Side-chain substitutions in a nanobody directed at CutA

A glutamate at the end of a helix stood out at the modelled site on the divalent-cation tolerance protein CutA from the PVC group, where two loops of a nanobody converged on its side chain and backbone. All structures and effects on binding described here came from computation, and none from experiment. Residues were numbered sequentially along each chain, without an antibody numbering scheme.

The target sequence was: MGVERSDAASAPASDEALVVLVTAPDLAVADRLAADLVQRRIAACVNLVEGVTSVYRWEGQVQRAAEVLMVVKTVRARLRELEAFLGAEHPYEVPECVALAPAHVAGPYLGWLRDATRP

The starting nanobody was: QVQLVETGGGLVQPGGSLRLSCTASGFTFSSYHMNWVRQAPGKGLEWLSGILRGSGSGYYADSVKGRFTISRDNAKNTLYLQMNSLQPDDTAVYFCARLARKPFRAVLDYWGQGTQVTVSS

Structure prediction before any mutation:
């Protein structure tokens, strides 16, 4: 067997799927942001999950807030634009934007996801 | 000094329309999401609508969706609420309110004095 340099571990593909966690203060805001993200094709889909309590330290105190969790499905190529959108439109100055790379995405769904996020 | 001044209220018959205006001063209007809230006689505050600072996209409470339209004109520092198909239970004082820019919280920090809308025969 010849030693061939395999670049199978090259940089992540721009069409790699990402799941991005974002929080919003309430459902009305979350719904508006989700609709805009999908309309701009920055996201293929956004799940809105109510019943979330956020516990965090701020200004020396542990705080609690009711929030809505947005589960954003997109691709790596759109991540920078997603971050810019949140900076411009999110009501928080420091909005949560935590991207996760899925271990696997079913082929037909991945195909749809890539198509839905094409500019 | 931050100021919000609502105008355009008045008496209107059921089924009628009104357009409210809110003129802003003392801050960079285009940098803030803006909101409309109302208070009916003997009732608490009811949030009606908000509008995004960048896109100008509006979002609405279910009670007014389809009948009310929020808009803004950043060149005139003015927020609008077009109210159609008004009914007697829309009778209230209507307030313009600014969404504060906080790191992790969404609060309405400045309010106008309000304008009275009365829907009656």
């Amino acid at each position: 067997m010849g030693v061939e340099r395999s670049d199978a571990a090259s940089a992540p593909a721009s069409d790699e799927a990402l799941v991005v966690l974002v929080t919003a203060p309430d459902l009305a805001v979350a719904d508006r942001l989700a609709a805009d993200l999908v309309q701009r094709r920055i996201a293929a889909c956004v799940n809105l999950v109510e019943g979330v309590t956020s516990v965090y330290r701020w200004e020396g105190q542990v705080q609690r807030a009711a929030e809505v969790l947005m589960v954003v499905k997109t691709v790596r190529a759109r991540l920078r634009e997603l971050e810019a959108f949140l900076g411009a439109e999110h009501p928080y100055e420091v909005p949560e934007c935590v991207a996760l790379a899925p271990a696997h995405v079913a082929g037909p769904y991945l195909g749809w996801l890539r198509d839905a996020t094409r500019p | 000094q931050v100021q919000l001044v609502e105008t355009g209220g008045g008496l209107v018959q059921p089924g009628g329309s009104l357009r409210l205006s809110c003129t802003a001063s003392g801050f960079t209007f285009s940098s803030y999401h803006m909101n409309w809230v109302r208070q009916a006689p003997g009732k608490g505050l009811e949030w009606l609508s908000g509008i995004l600072r960048g896109s100008g996209s509006g979002y609405y409470a279910d009670s007014v969706k389809g009948r009310f339209t929020i808009s803004r004109d950043n060149a005139k520092n003015t927020l609008y609420l077009q109210m159609n198909s008004l009914q007697p239970d829309d009778t209230a004082v209507y307030f313009c309110a600014r969404l504060a820019r906080k790191p992790f919280r969404a609060v309405l920090d400045y309010w106008g004095q309000g304008t009275q809308v009365t829907v009656s025969s």

That glutamate, target E89, was surrounded by binder H33 in CDR1 and residues 52 to 55 in CDR2. Binder Y59 lay against the target helix bearing A28, V29 and R32. CDR3 followed the target loop from P91 to V94, hydrogen bonding to its backbone, and reached target Y56 and W58.

The first candidate carried L52F+F104R, in CDR2 and CDR3 respectively, and was predicted to improve binding. F52 kept the leucine's contacts with target R32 and E89 and also reached L33. At position 104, the phenylalanine had rested against target Y56, W58 and V94, whereas the arginine formed a salt bridge with E67, lay against Y92 and hydrogen bonded to the V94 backbone. Binder S55 gained a hydrogen bond to target E89 as G54 lost one. Either fuller nonpolar packing or the new charge pair could have helped, and both substitutions were carried forward in the current lead.

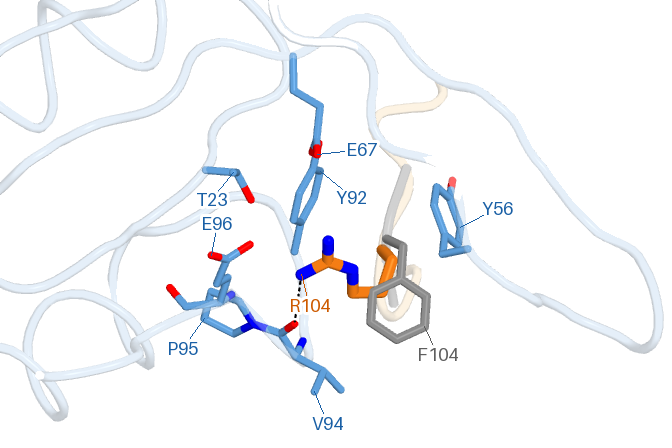
F104R is shown near target Y56, E67, Y92 and V94, with the old side chain gray, the new one orange and target residues blue. Only one of the repeated predictions is pictured each time, with dashes for its possible hydrogen bonds; some don't hold up in repeat predictions, and the text doesn't count them.

The CDR3 substitutions L99G+A100M+P103N ranked far worse than the current lead. No reliable complex was obtained, so the new contacts were unknown. In the lead, L99 had covered target P91, A100 had only grazed it, and P103 had met W58 while bonding to the backbone of the target loop. Introducing glycine and removing proline may both have loosened CDR3, although their effects could not be separated.

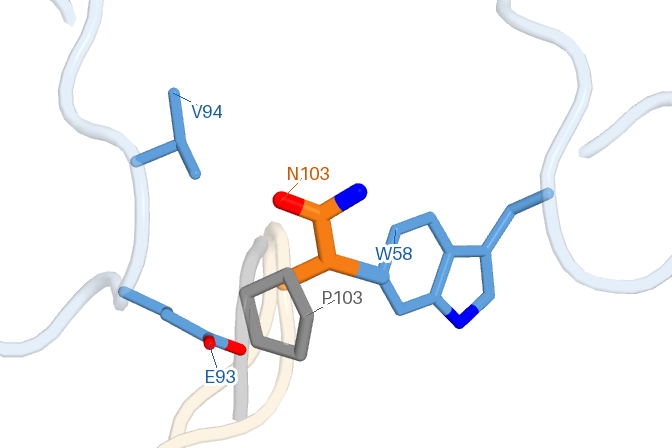
P103N is shown with target W58, E93 and V94.

P103V+R104W was predicted to impair binding severely, and its placement on the target was also uncertain. Valine lacked the ring that restrained the backbone at P103, and tryptophan could not replace the salt bridge from R104 to target E67. The loss of proline in both this candidate and the preceding one suggested, without proving, that it helped to shape the loop.

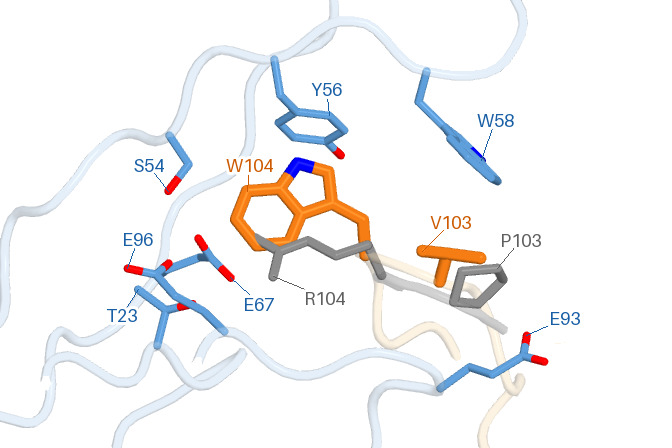
P103V+R104W is shown with target Y56, W58, E67 and E93.

G54Y, a single substitution in CDR2, ranked better. Glycine had made only marginal contact with target A88 and E89, but tyrosine lay against both and hydrogen bonded to E89 through its backbone. Binder R53 also gained a backbone hydrogen bond to target E89, and R104 reached target W58, although H33 lost its packing against E89. The ring probably helped by covering a helix end that glycine had left open. This candidate became the current lead.

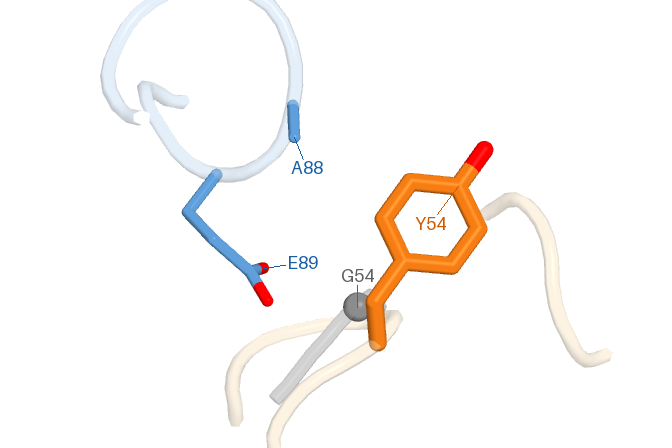
G54Y is shown beside target A88 and E89.

With Y59W+R101K, in CDR2 and CDR3, predicted binding fell sharply. Tryptophan touched the same target residues as tyrosine, namely A28, V29 and R32. Lysine stayed against target E93 but lost the salt bridge that arginine had made. Binder R53 paired with E93 instead and gave up hydrogen bonds to target E89 and H90. This rearranged polar network offered the more visible explanation, though a cost from the bulkier ring was not excluded.

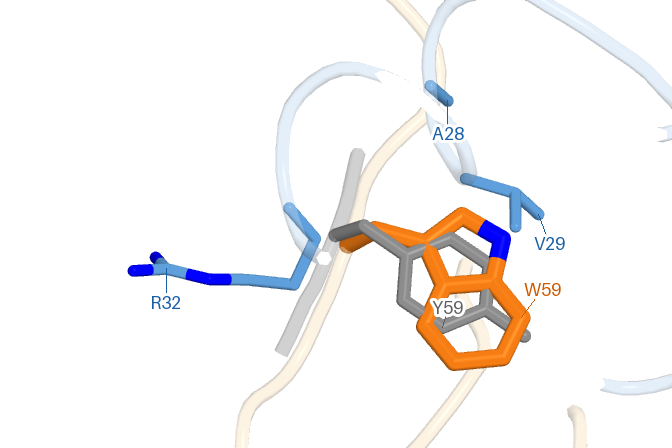
Y59W is shown with target A28, V29 and R32.

The candidate R53K+R104P ranked far below the current lead. Lysine at 53 kept a hydrogen bond to the backbone of target H90 but exchanged A88 for G87. Proline at 104 touched target Y56, A65 and E67, having neither the charge for the E67 salt bridge nor a donor for the V94 backbone. Binder Y54 also lost its packing against the helix end, and R101 its salt bridge with target E93, so the disturbance involved both loops.

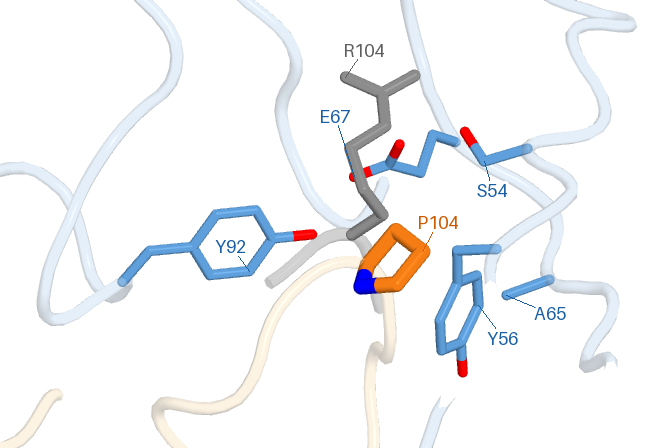
R104P is shown with target Y56, A65, E67 and Y92, the old binder being laid onto the new pose.

G58A+R101K+K102R was predicted to impair binding. Position 58 remained at the fringe of target R32, and position 102 kept its backbone hydrogen bond with target E93. Lysine at 101, however, scarcely reached E93, with which arginine had both packed and formed a salt bridge, and binder R104 lost contact with target Y92. R101K was the likeliest cause, perhaps because lysine is shorter and offers fewer hydrogen bond donors, but it had not been tested alone.

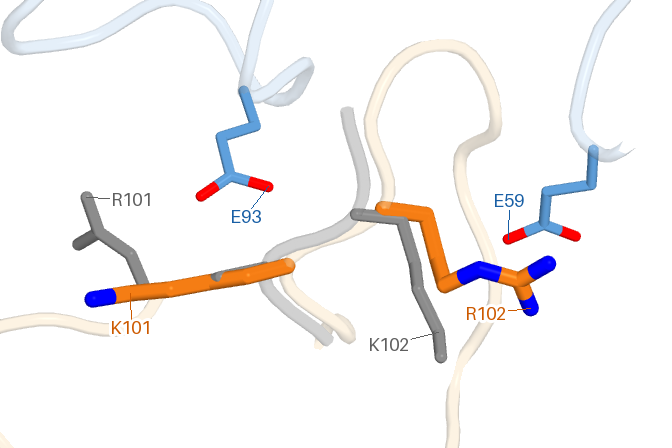
R101K+K102R is shown with target E59 and E93.

Combining S55T in CDR2 with A100R+K102Q in CDR3 gave a better ranking. Threonine preserved the serine's hydrogen bonds to target E89 and added packing against it, presumably through its extra methyl group. R100 found no stable partner on the target, and Q102 retained the backbone bond with E93. Elsewhere, binder R101 gained hydrogen bonds to the backbone of target G87 and H90, and H33 regained its packing against E89. Binder R53, R104 and A106 lost contacts with target H90, W58 and P25, respectively. The benefit may therefore have been partly indirect, and all three substitutions passed into the current lead.

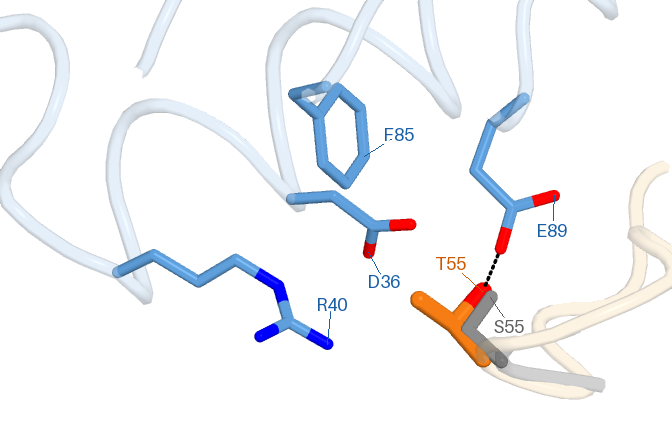
S55T is shown with target D36, R40, F85 and E89.

L99I, in CDR3, ranked worse. Leucine had rested on target P91, whereas isoleucine made no consistent contact with the target. Because the two residues are equal in size and similarly nonpolar, shape was the probable cause: branching closer to the backbone seemed to leave less of the side chain within reach of the proline ring.

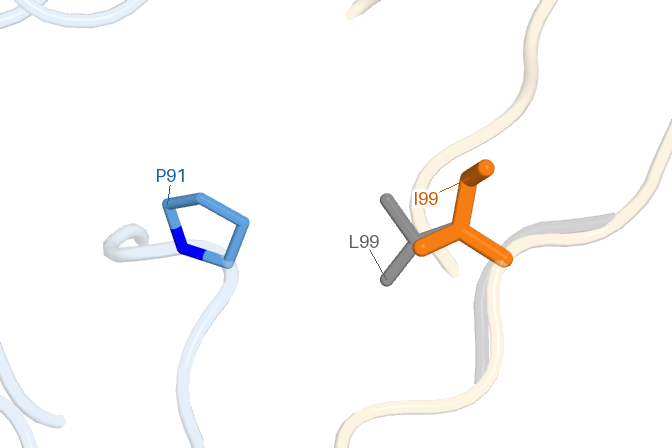
L99I is shown beside target P91.

The CDR2 substitution Y59N was predicted to impair binding. Tyrosine had spanned target A28, V29 and R32, but asparagine reached only A28. Binder T55 gained a hydrogen bond to target D36 and a contact with F85, which did not make up the difference. This helix face appeared to suit a broad ring better than a short polar amide.

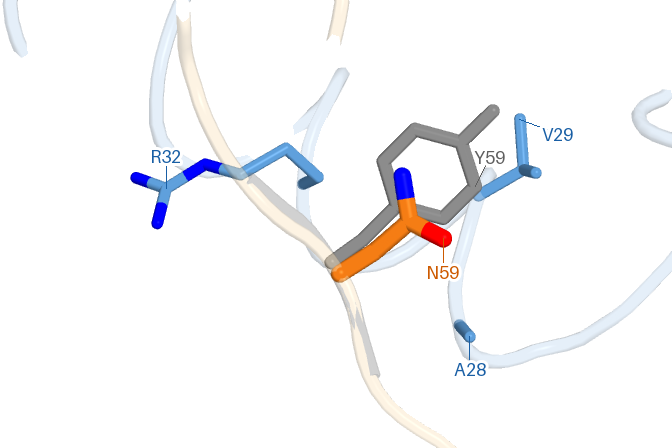
Y59N is shown with target A28, V29 and R32.

Q102R left the ranking essentially unchanged, and the lead kept its glutamine. Arginine preserved the backbone hydrogen bond with target E93 while adding a contact with W58 and a salt bridge with E59. These additions did not explain the neutral result, although the cost of ordering and desolvating a long charged side chain may have offset them.

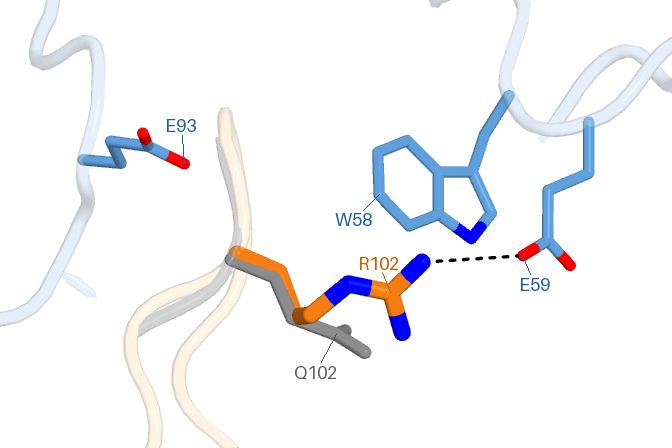
Q102R is shown with target W58, E59 and E93.

For F52M+G58N+R105E, a large loss of binding was predicted. The complex could not be modelled with confidence. In the lead, F52 had fitted against target R32, L33 and E89, while G58 and R105 had only brushed the surface. Methionine removed a rigid ring, asparagine may have strained the backbone at 58, and glutamate may have been repelled by nearby target E59. Any of these could have contributed.

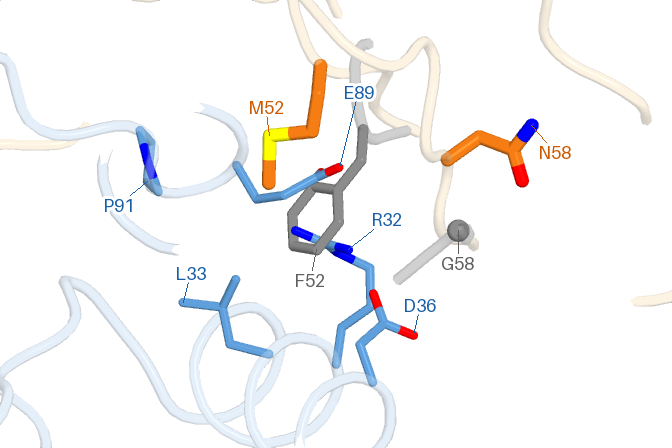
F52M+G58N is shown with target R32, L33, D36 and E89.

F52Y+Y59D+R104K ranked far worse and yielded no dependable binding geometry. The substitutions added a hydroxyl to the ring near target L33, replaced the ring on A28 and V29 with a short acid, and shortened the basic side chain paired with E67. The earlier Y59N result made aspartate a plausible contributor, but the other substitutions could not be judged individually.

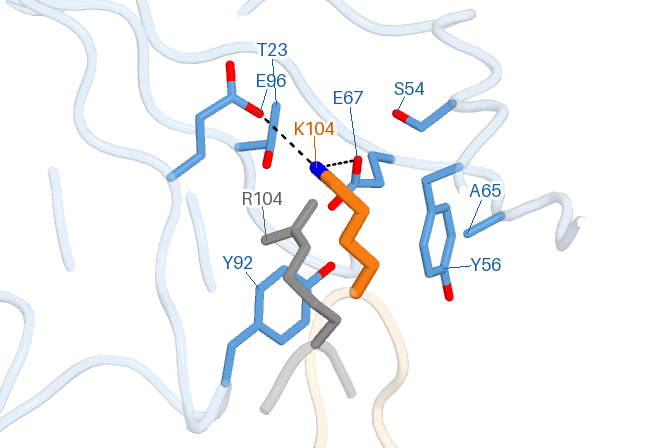
R104K is shown with target Y56, E67 and Y92.

R104F, which restored the starting residue, made no appreciable difference to predicted binding and was not adopted. The salt bridge with target E67 and the contact with Y92 gave way to the original packing against Y56, W58 and V94. This region thus seemed to accept charged and aromatic partners about equally. The result also hinted that L52F had supplied the first candidate's gain, although the surrounding sequence had since changed.

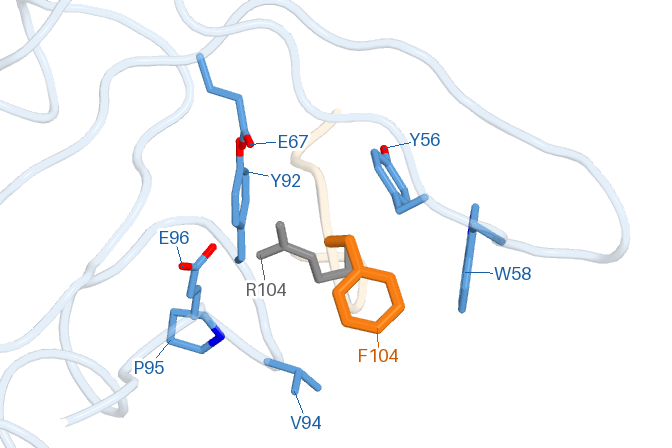
R104F is shown with target Y56, W58, E67, Y92 and V94.

The pair Y54R+R101F was predicted to impair binding greatly. Arginine at 54 kept the contact with target A88 and the backbone bond to E89 but no longer lay against that glutamate. In the lead, R101 had hydrogen bonded to the backbone of target G87, H90 and Y92 while running along P91, Y92 and E93. Phenylalanine retained only the P91 contact. New contacts from binder R104 and A106 did not compensate. The ring's inability to donate hydrogen bonds probably mattered, though Y54R may have shared the cost.

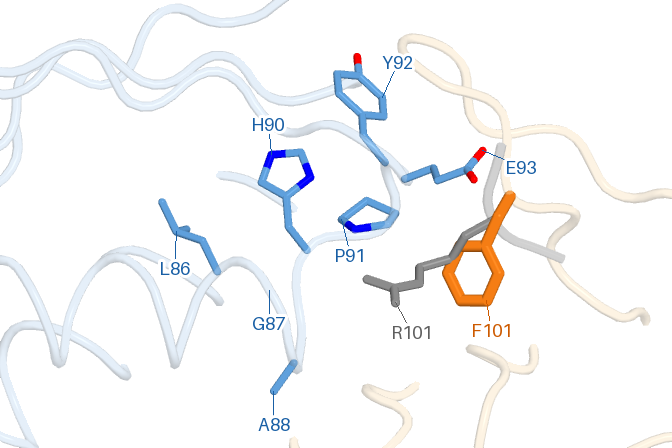
R101F is shown with target G87, H90, P91, Y92 and E93.

R53G, in CDR2, ranked far worse. Arginine had hydrogen bonded to the backbone of target A88 and, through its own backbone, to E89, whereas glycine hardly engaged the target. Binder R101 exchanged its bond to target Y92 for one to A88, and binder H33 and R104 lost packing contacts. A positive side chain suits the exposed carbonyls at a helix's C-terminal end, and glycine probably both removed that interaction and loosened the loop.

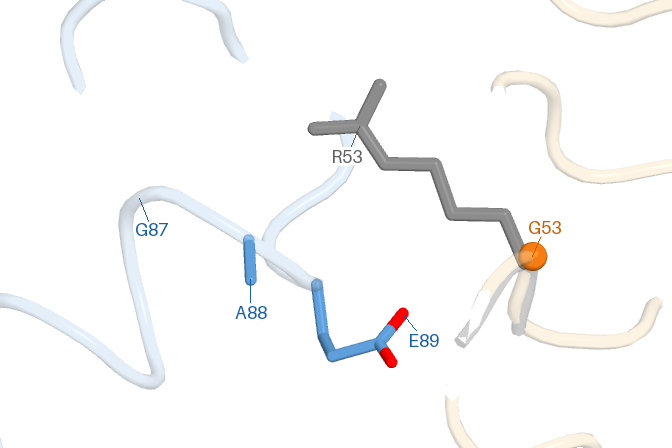
R53G is shown with target G87, A88 and E89.

G58S ranked level with the current lead and was not carried forward. Serine, like glycine, made only glancing contact with target R32, suggesting that this edge of CDR2 tolerated a small side chain without gaining from it.

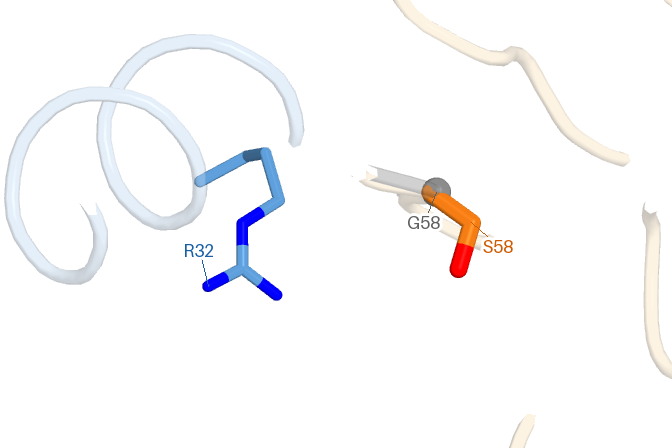
G58S is shown beside target R32.

The best design overall carried L52F+G54Y+S55T+A100R+K102Q+F104R. It ranked far better than the starting nanobody, and its interface was predicted with confidence.

Its sequence was: QVQLVETGGGLVQPGGSLRLSCTASGFTFSSYHMNWVRQAPGKGLEWLSGIFRYTGSGYYADSVKGRFTISRDNAKNTLYLQMNSLQPDDTAVYFCARLRRQPRRAVLDYWGQGTQVTVSS

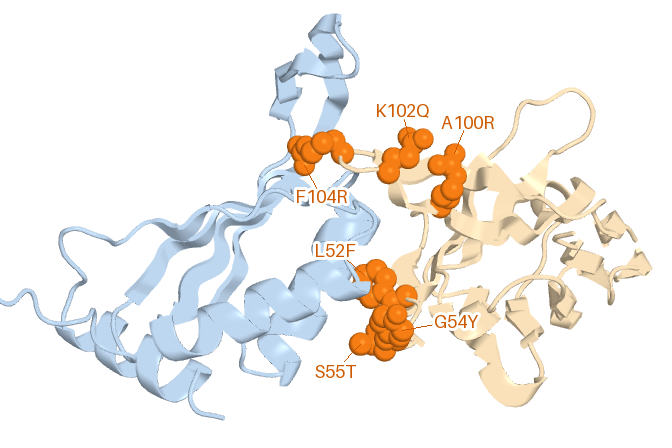
The whole final complex is shown with the target pale blue, the binder pale orange and the side chains that differ from the start as orange spheres.

Taken together, the predictions favored a binder that enclosed target E89 and supplied hydrogen bonds to the backbone around it. In the best design, binder H33, F52, Y54 and T55 provided the enclosure, with rings for packing and a small hydroxyl-bearing side chain for hydrogen bonding. Arginines at 53 and 101 engaged the target backbone between G87 and Y92. On the flanks, the predictions favored tyrosine at binder position 59 against target A28, V29 and R32, and leucine at 99 against target P91. Single substitutions supported the choices at 53, 54, 59 and 99, whereas those at 52, 55 and 101, and the proline at 103, rested on combined changes.

The predictions left more freedom at binder position 104, where arginine and phenylalanine served about equally, at 102, which acted mainly through its backbone, and at 58, which accepted serine. They disfavored glycine at 53, a short polar residue at 59 and isoleucine at 99, and every candidate that replaced R101 or P103 ranked worse. Predicted binding appeared to depend more on preserving the close fit around the target's helix end and adjoining loop than on adding salt bridges at the margins.